# Nanobody design against a DUF4364 family protein

The target is a DUF4364 family protein from Eubacteriales: MARYGFIKTKEDVKFLILYSMCYLPDPATFEIMLDVCTWCDDGFTWFDFKEAFDELVATGHITVADPCADTTYQISEKGREALAAFENRLPYTVREAAQRSALRVVRQAHRDAVISTHSEAVQENDYLVRMGIDEVFALEMHAANAEQASLLEKTFRAHAEEIYQTLLHAMTRDYETKE

The starting nanobody, numbered sequentially along its chain, is: EVQLQASGGGLVQAGGSLRLSCAASGRSFSIIVMAWFRQAPGKEREFVTAIYWSNGRTSYTDSVKGRFTISRDNAKNTVYLEMNSLKPEDTAVYYCATLAEYIDENGHLTPAETYWGQGTQVTVSS

A model of the two together, with the target as the first chain:
């Protein structure tokens, strides 16, 4: 039997959701779960995903982690039991893609959490901008106005590792050549 | 809470073009996906296209690939559907939909829900 998409039924989507959740270290928002799962396979739409996801919540396979905070979800004991009974239902290639997708999202979340930016007015037309990557480096720069400060913060947050590598290269190159 | 206002429908000859728009409004919401569905007379509502708000990724049902283009304007919370090379089979009521999260008065993210707009009629004559 030839298949062009590996995920075709609502039940397959449900198992993909449960499987992927086991590879996330923390409870996830709906948007994170949608990102993880749609990266794995193009055989279902966001609408199919939403239906499957809501059914898992309604049946108790997924639960809200903390009703007093942002809505995030985690796999329940019932969900883990269902997954354990039927894990091999998903093709190996889909399971491997789900693990890679979860790792991708975890790495991105770690990167976002360790990047900091802050600016404050020191005086009229003088802003101090602080930027850094936790445990790696920090820098401070002055900006002439709020718009420039915001641009620095935005650019740093988007390109922090590339900026770090550029600085590291500049600070470690050989300056012994005289001109 | 989130309200969707769709426009741009009408009558067009086969081979013609139309542009639909849909604007989302309301308090304190965050769009995850905006999409177009359509419903022809006597048929079930079907998925046409979607755009993911965070990264701009798009998806299309097979019958419209290469003819329809979805796009967005983040500043206006608006999605557009450019429909080219229209066929009589494209005749339907077109609905926009959004998957969105609401931020409540305590500043907390609520469960994602789907919101539907009013339909706009597209008629393609032969």
């Amino acid at each position: 039997m030839a298949r062009y998409g590996f995920i075709k039924t609502k039940e397959d989507v449900k198992f993909l959701i449960l499987y992927s959740m086991c590879y996330l270290p923390d409870p996830a928002t709906f948007e994170i779960m949608l990102d993880v799962c749609t990266w794995c396979d193009d055989g279902f739409t966001w609408f199919d995903f939403k239906e499957a996801f809501d059914e898992l919540v309604a049946t108790g396979h997924i639960t809200v982690a903390d009703p007093c905070a942002d809505t995030t979800y985690q796999i329940s004991e019932k969900g883990r039991e269902a997954l354990a009974a039927f894990e091999n239902r998903l093709p190996y290639t889909v399971r491997e893609a789900a693990q890679r997708s979860a790792l991708r999202v975890v790495r991105q979340a770690h990167r976002d959490a360790v990047i900091s930016t802050h600016s404050e007015a020191v005086q009229e037309n003088d802003y101090l901008v602080r930027m850094g990557i936790d445990e790696v480096f920090a820098l401070e720069m002055h900006a002439a106005n709020a718009e420039q400060a915001s641009l620095l913060e935005k650019t740093f947050r988007a390109h922090a590792e590339e900026i770090y590598q550029t600085l590291l290269h500049a600070m470690t190159r050989d300056y012994e050549t005289k001109e | 809470e989130v309200q969707l206002q769709a426009s741009g429908g009408g009558l067009v000859q086969a081979g013609g073009s139309l542009r639909l728009s849909c604007a989302a409004s309301g308090r304190s919401f965050s769009i995850i996906v905006m999409a177009w569905f359509r419903q022809a007379p006597g048929k079930e509502r079907e998925f046409v296209t979607a755009i993911y708000w965070s990264n701009g990724r798009t998806s299309y049902t097979d019958s419209v690939k290469g003819r329809f283009t979805i796009s967005r304007d983040n500043a206006k919370n608006t999605v557009y559907l450019e429909m080219n090379s229209l066929k009589p089979e494209d005749t339907a009521v077109y609905y926009c939909a959004t998957l969105a999260e609401y931020i409540d008065e305590n500043g907390h993210l609520t469960p994602a829900e789907t919101y539907w707009g009013q339909g706009t009629q597209v008629t393609v004559s032969s």

All structures and binding outcomes here are computed predictions, and none comes from an experiment.

## CDR3 and the target's helices

The first variant carries L99V in the binder's CDR3, where leucine packs against target F30, W46 and K50. The substitution is predicted to be very harmful, and the starting design remains the incumbent, the best so far. No reliable bound arrangement emerges. Valine is shorter and branches closer to the backbone, so it probably fills this space less well.

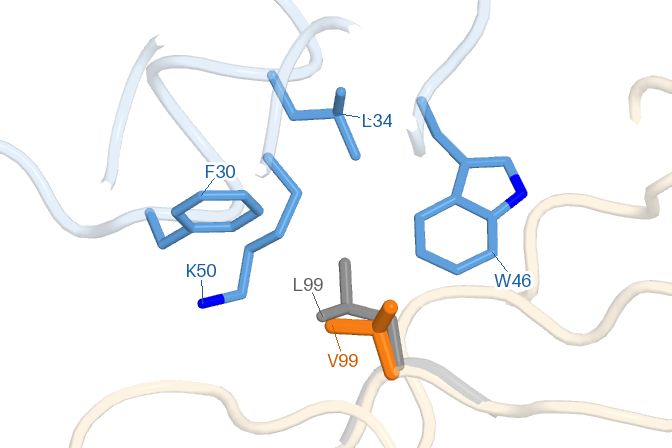
L99V, overlaid on the earlier design's pose, with the old side chain in gray, the new one in orange and target F30, L34, W46 and K50 in blue. Only one of the repeated predictions is pictured each time, with dashes for its possible hydrogen bonds; some don't hold up in repeat predictions, and the text doesn't count them.

T114A trims a CDR3 threonine that only grazes target W46, F47 and K50. This too is predicted to do great harm and is dropped. The model cannot place the variant with confidence. Such light contacts hardly explain the loss, though threonine may help shape the loop.

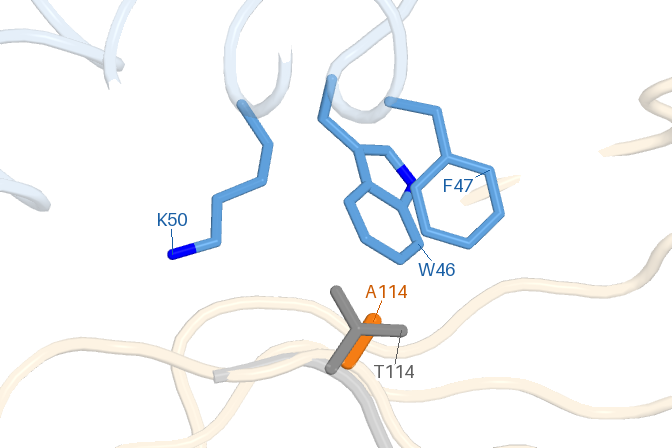
T114A beside target W46, F47 and K50.

Binder E101, also in CDR3, holds its negative charge close to that of target E31. Replacing it through E101Q is predicted to be helpful, and this variant becomes the incumbent. Glutamine only brushes E31, and the likely benefit is relief of charge repulsion. Packing shifts as well: binder I32 gains target F30, and V33 and A35 gain target F47, while A35 and F37 lose W46 and W116 loses F47.

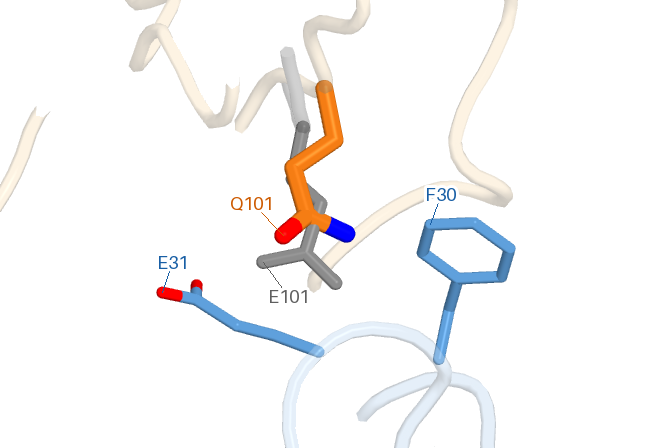
E101Q with target F30 and E31.

## The CDR loops around target T71, W46 and E31

Three CDR3 substitutions come together in E105S, N106Y and P111E. Binder E105 and N106 have no lasting contact with the target, while P111 rests on target T71. The combination is predicted to be harmful and is not kept. Positions 105 and 106 stay out of contact. E111 makes a backbone hydrogen bond to T71 but lies near the like charge of target D54, and binder E113 moves away from both D54 and its salt bridge with target K50. Repulsion or the loss of proline's rigidity could be responsible, but no substitution can be singled out.

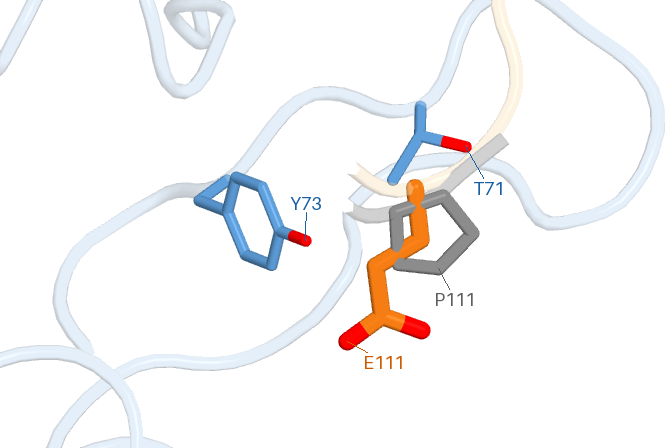
P111E with target T71 and Y73.

In CDR2, I51M replaces an isoleucine that makes only glancing contact with target W46. The prediction is neutral, so the incumbent stands. Methionine touches W46 just as lightly, suggesting that this position contributes little directly.

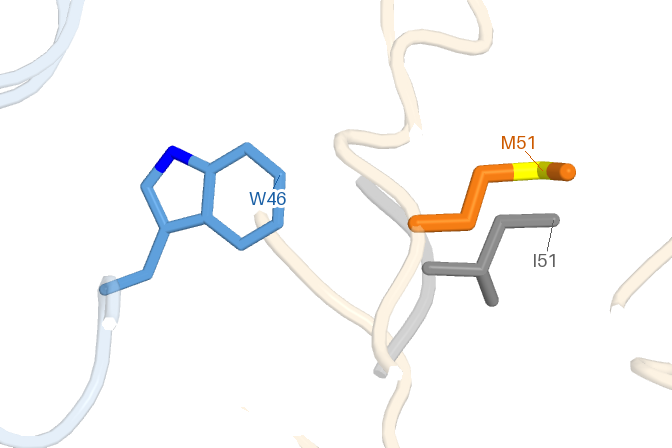
I51M near target W46.

L99E puts a carboxylate in place of the binder leucine, which in the incumbent packs against target F30, F47 and K50. It is predicted to be severely harmful and is discarded. No dependable binding geometry is found. Although K50 offers an opposite charge, burying glutamate between aromatic rings probably costs more than that pairing could repay.

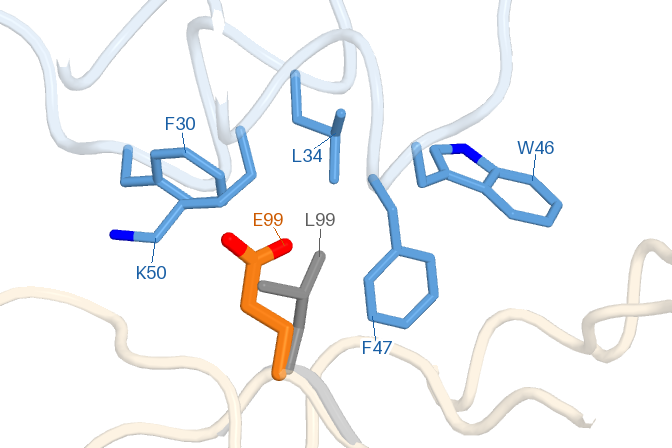
L99E, overlaid on the earlier design's pose, with target F30, L34, W46, F47 and K50.

Q101Y exchanges the binder glutamine skimming target E31 for an aromatic residue. The change is predicted to be harmless but no improvement, and Q101 stays. Tyrosine also just brushes E31. Two quite different uncharged residues fare alike, supporting the idea that what matters here is removing the negative charge.

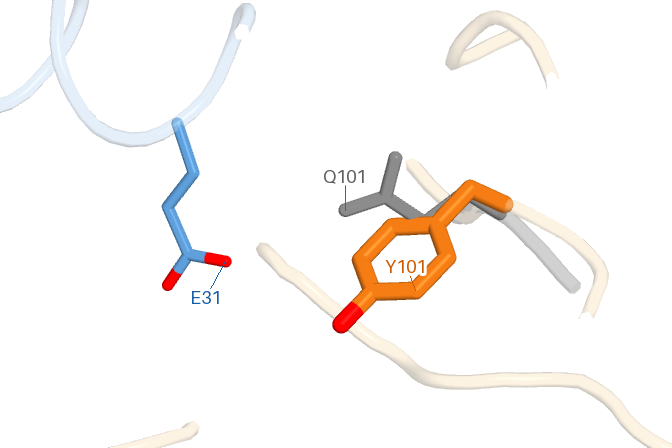
Q101Y beside target E31.

Another variant combines V33D in CDR1, A50K in CDR2 and G107H in CDR3. Binder V33 packs against target W46 and F47, A50 lies against W46, and G107 is at the margin of target D70. Together they are predicted to be highly harmful, and none is retained. The model settles on no convincing complex. Two new charges against an aromatic surface are a plausible cause, although losing the flexible glycine could also matter.

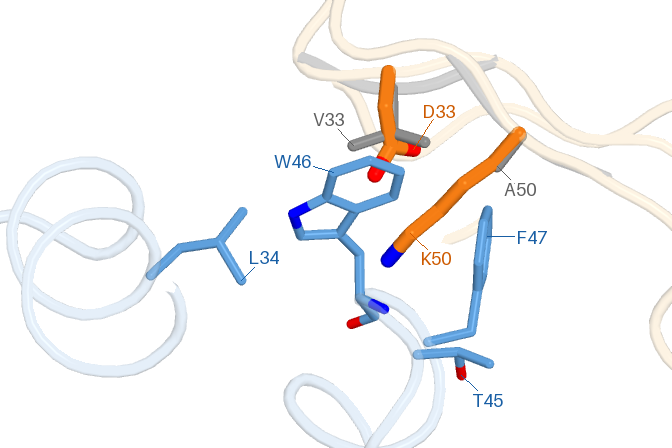
V33D and A50K, overlaid on the earlier design's pose, with target L34, T45, W46 and F47.

S59I, L99T and L109N also arrive together. Binder S59 in CDR2 contacts target W46, and L99 sits against F30, F47 and K50. L109 in CDR3 packs on target D70 and forms backbone hydrogen bonds with D70 and T71. The set is predicted to do substantial harm, leaving the incumbent in place. I59 hardly reaches W46, and N109 keeps the hydrogen bonds but loses the packing. T99 touches F30 and W46, hydrogen bonding to the latter, but leaves target F47, as do binder V33 and A35. Given the other results at 99, losing leucine is a reasonable suspect, though its effect is not isolated here.

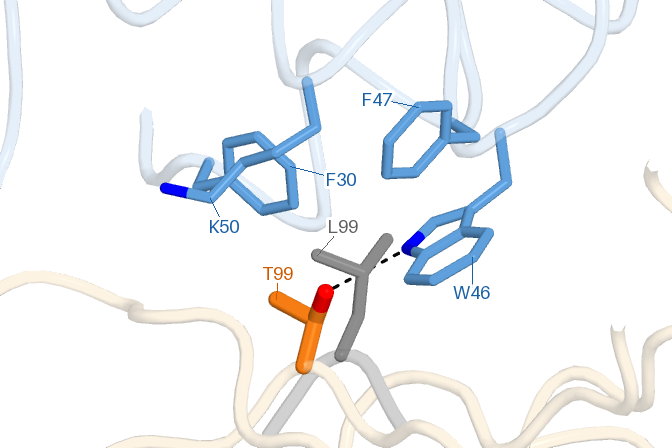
L99T with target F30, W46, F47 and K50.

## Around target F30, F47 and D70

A112V enlarges a CDR3 alanine that packs against target F30 and makes a backbone hydrogen bond to target K50. The substitution is predicted to be helpful and joins E101Q in the new incumbent. Valine keeps both interactions, while binder I32 loses F30 and binder E113 again leaves target K50 and D54. The contacts offer no clear explanation, but the extra methyl groups may cover F30 more fully.

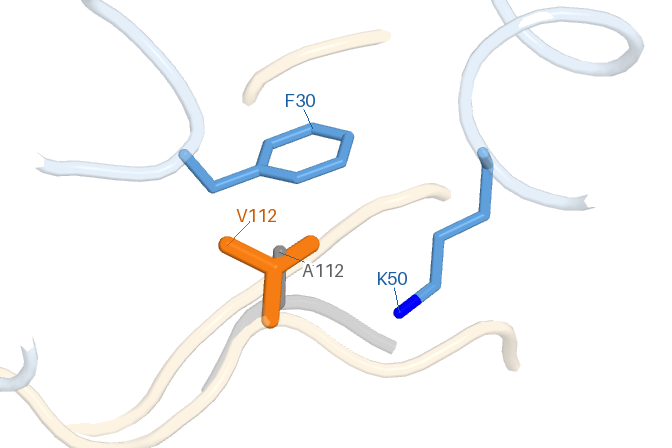
A112V with target F30 and K50.

V33G removes the CDR1 side chain lying against target W46 and F47. The predicted effect is very harmful, so valine stays. The variant has no trustworthy placement on the target. Glycine probably leaves a gap beside the rings and loosens the backbone, and this single change suggests that 33 needs a nonpolar side chain.

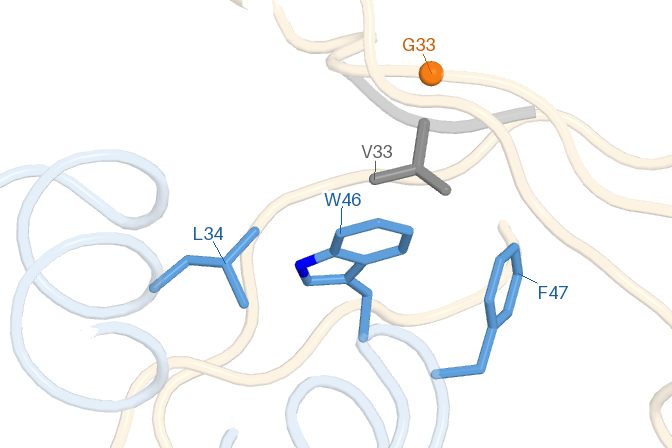
V33G, overlaid on the earlier design's pose, with target L34, W46 and F47.

E105S now appears alone, at a CDR3 position with no persistent target contact. It is predicted to make essentially no difference and is not adopted. Serine makes no steady contact either, so the harm in the earlier triple more likely involves N106Y or P111E.

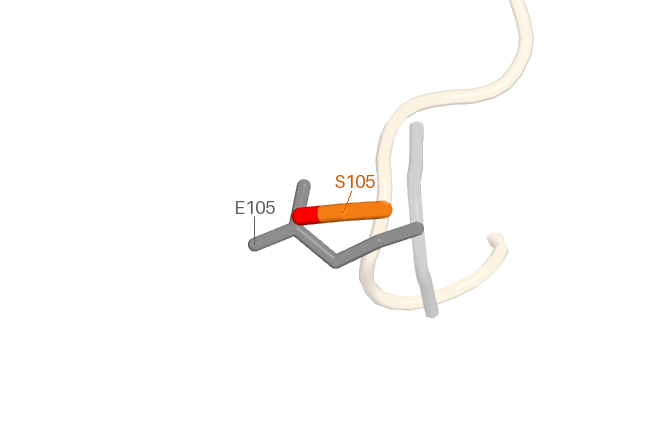
E105S, with no target residue close enough to be drawn.

L109R changes the binder leucine that packs against target D70 and forms backbone hydrogen bonds with D70 and T71. Harmless but without benefit is the prediction, and the incumbent is unchanged. Arginine preserves all these contacts and forms no salt bridge with D70. This stretch seems to engage the target loop largely through its backbone, leaving some freedom in the side chain.

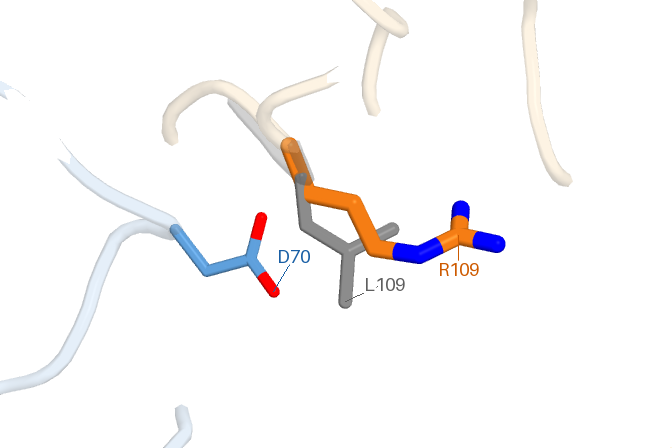
L109R beside target D70.

## CDR2 and CDR3 on the helical face

Y52R in CDR2 is combined with Y102E and E105S in CDR3. Binder Y52 hydrogen bonds to target E31 and packs against E31, L34 and W46, whereas Y102 and E105 make no stable target contact. The trio is predicted to be helpful, and all three pass into the incumbent. R52 keeps the packing on L34 and W46 and hydrogen bonds to target T38. Binder S54 now hydrogen bonds to E31, and V112 adds packing against target K50. Arginine plausibly suits this spot, with a nonpolar stem and a positive tip near an acidic helix. E102 and S105 remain out of contact, but although E105S alone is neutral, the credit cannot be assigned between Y52R and Y102E.

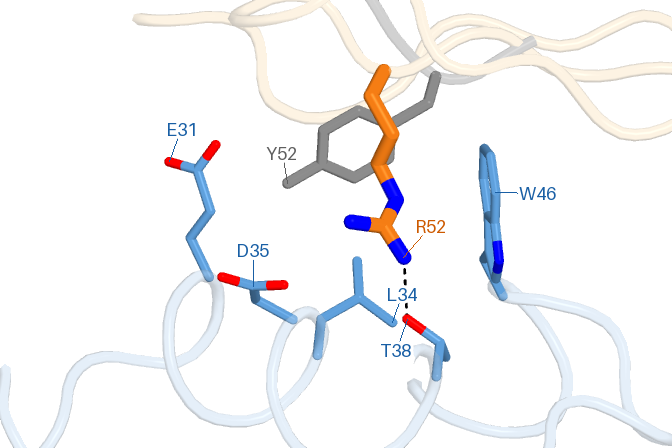
Y52R with target E31, L34, D35, T38 and W46.

L99V is tried on this incumbent, whose leucine still packs against target F30, F47 and K50. It is predicted to be strongly harmful and is rejected. This time a complex is modelled, and valine touches the same three residues. Binder R52 and R57 lose hydrogen bonds to target T38, and L109 loses its bond to D70. New contacts, including a salt bridge from R52 to target E31 and a hydrogen bond from Q101 to D70, apparently do not compensate. The shorter side chain may shift how the binder sits, so touching the same neighbors need not mean fitting equally well.

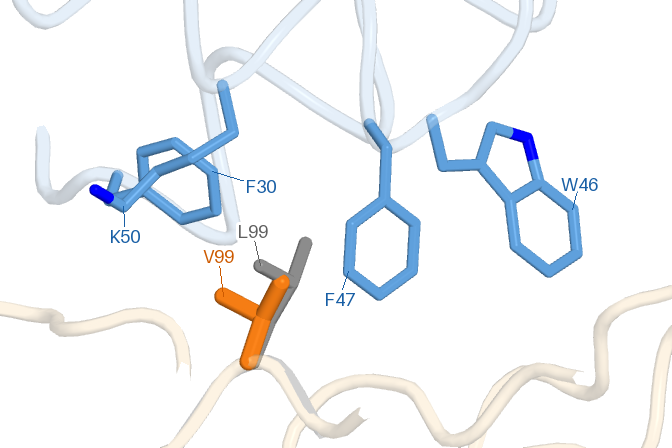
L99V with target F30, W46, F47 and K50.

## The whole interface

The best design carries Y52R, E101Q, Y102E, E105S and A112V. It is predicted to bind far better than the start, with a confidently modelled interface.

Its sequence is: EVQLQASGGGLVQAGGSLRLSCAASGRSFSIIVMAWFRQAPGKEREFVTAIRWSNGRTSYTDSVKGRFTISRDNAKNTVYLEMNSLKPEDTAVYYCATLAQEIDSNGHLTPVETYWGQGTQVTVSS

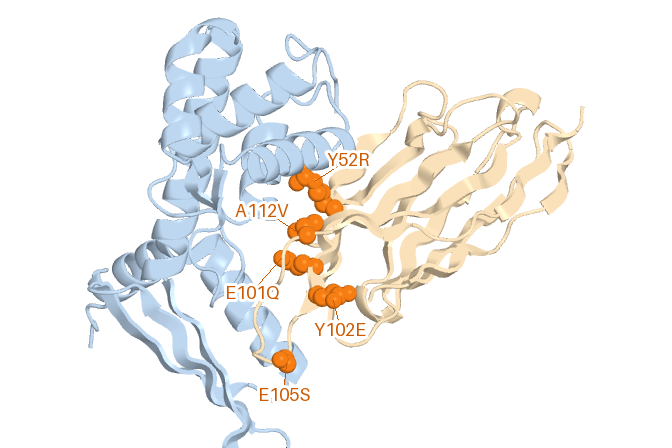
The final complex, with the target in pale blue, the binder in pale orange and side chains that differ from the start as orange spheres.

The predictions favor close nonpolar packing over target F30, W46 and F47. Binder L99 is the clearest requirement, since every variant replacing it fares much worse. They also favor valine at 33, threonine at 114 and valine over alanine at 112. Binder A35, F37, A50 and A97 help line this surface, though none is tested alone.

Around that core, the predictions favor an uncharged binder residue at 101 beside target E31. The best design also has hydrogen bonds from R52 and R57 to target T38 and from S54 to E31. At the target's C68 to T71 loop, binder H108, L109 and P111 supply hydrogen bonds and packing, with arginine tolerated at 109. Binder positions 51 and 105 accept the alternatives tried.

The changes to avoid, on these predictions, are shortening the core side chains, burying charge against the aromatic rings, and placing acidic residues near target E31 or, less certainly, D54.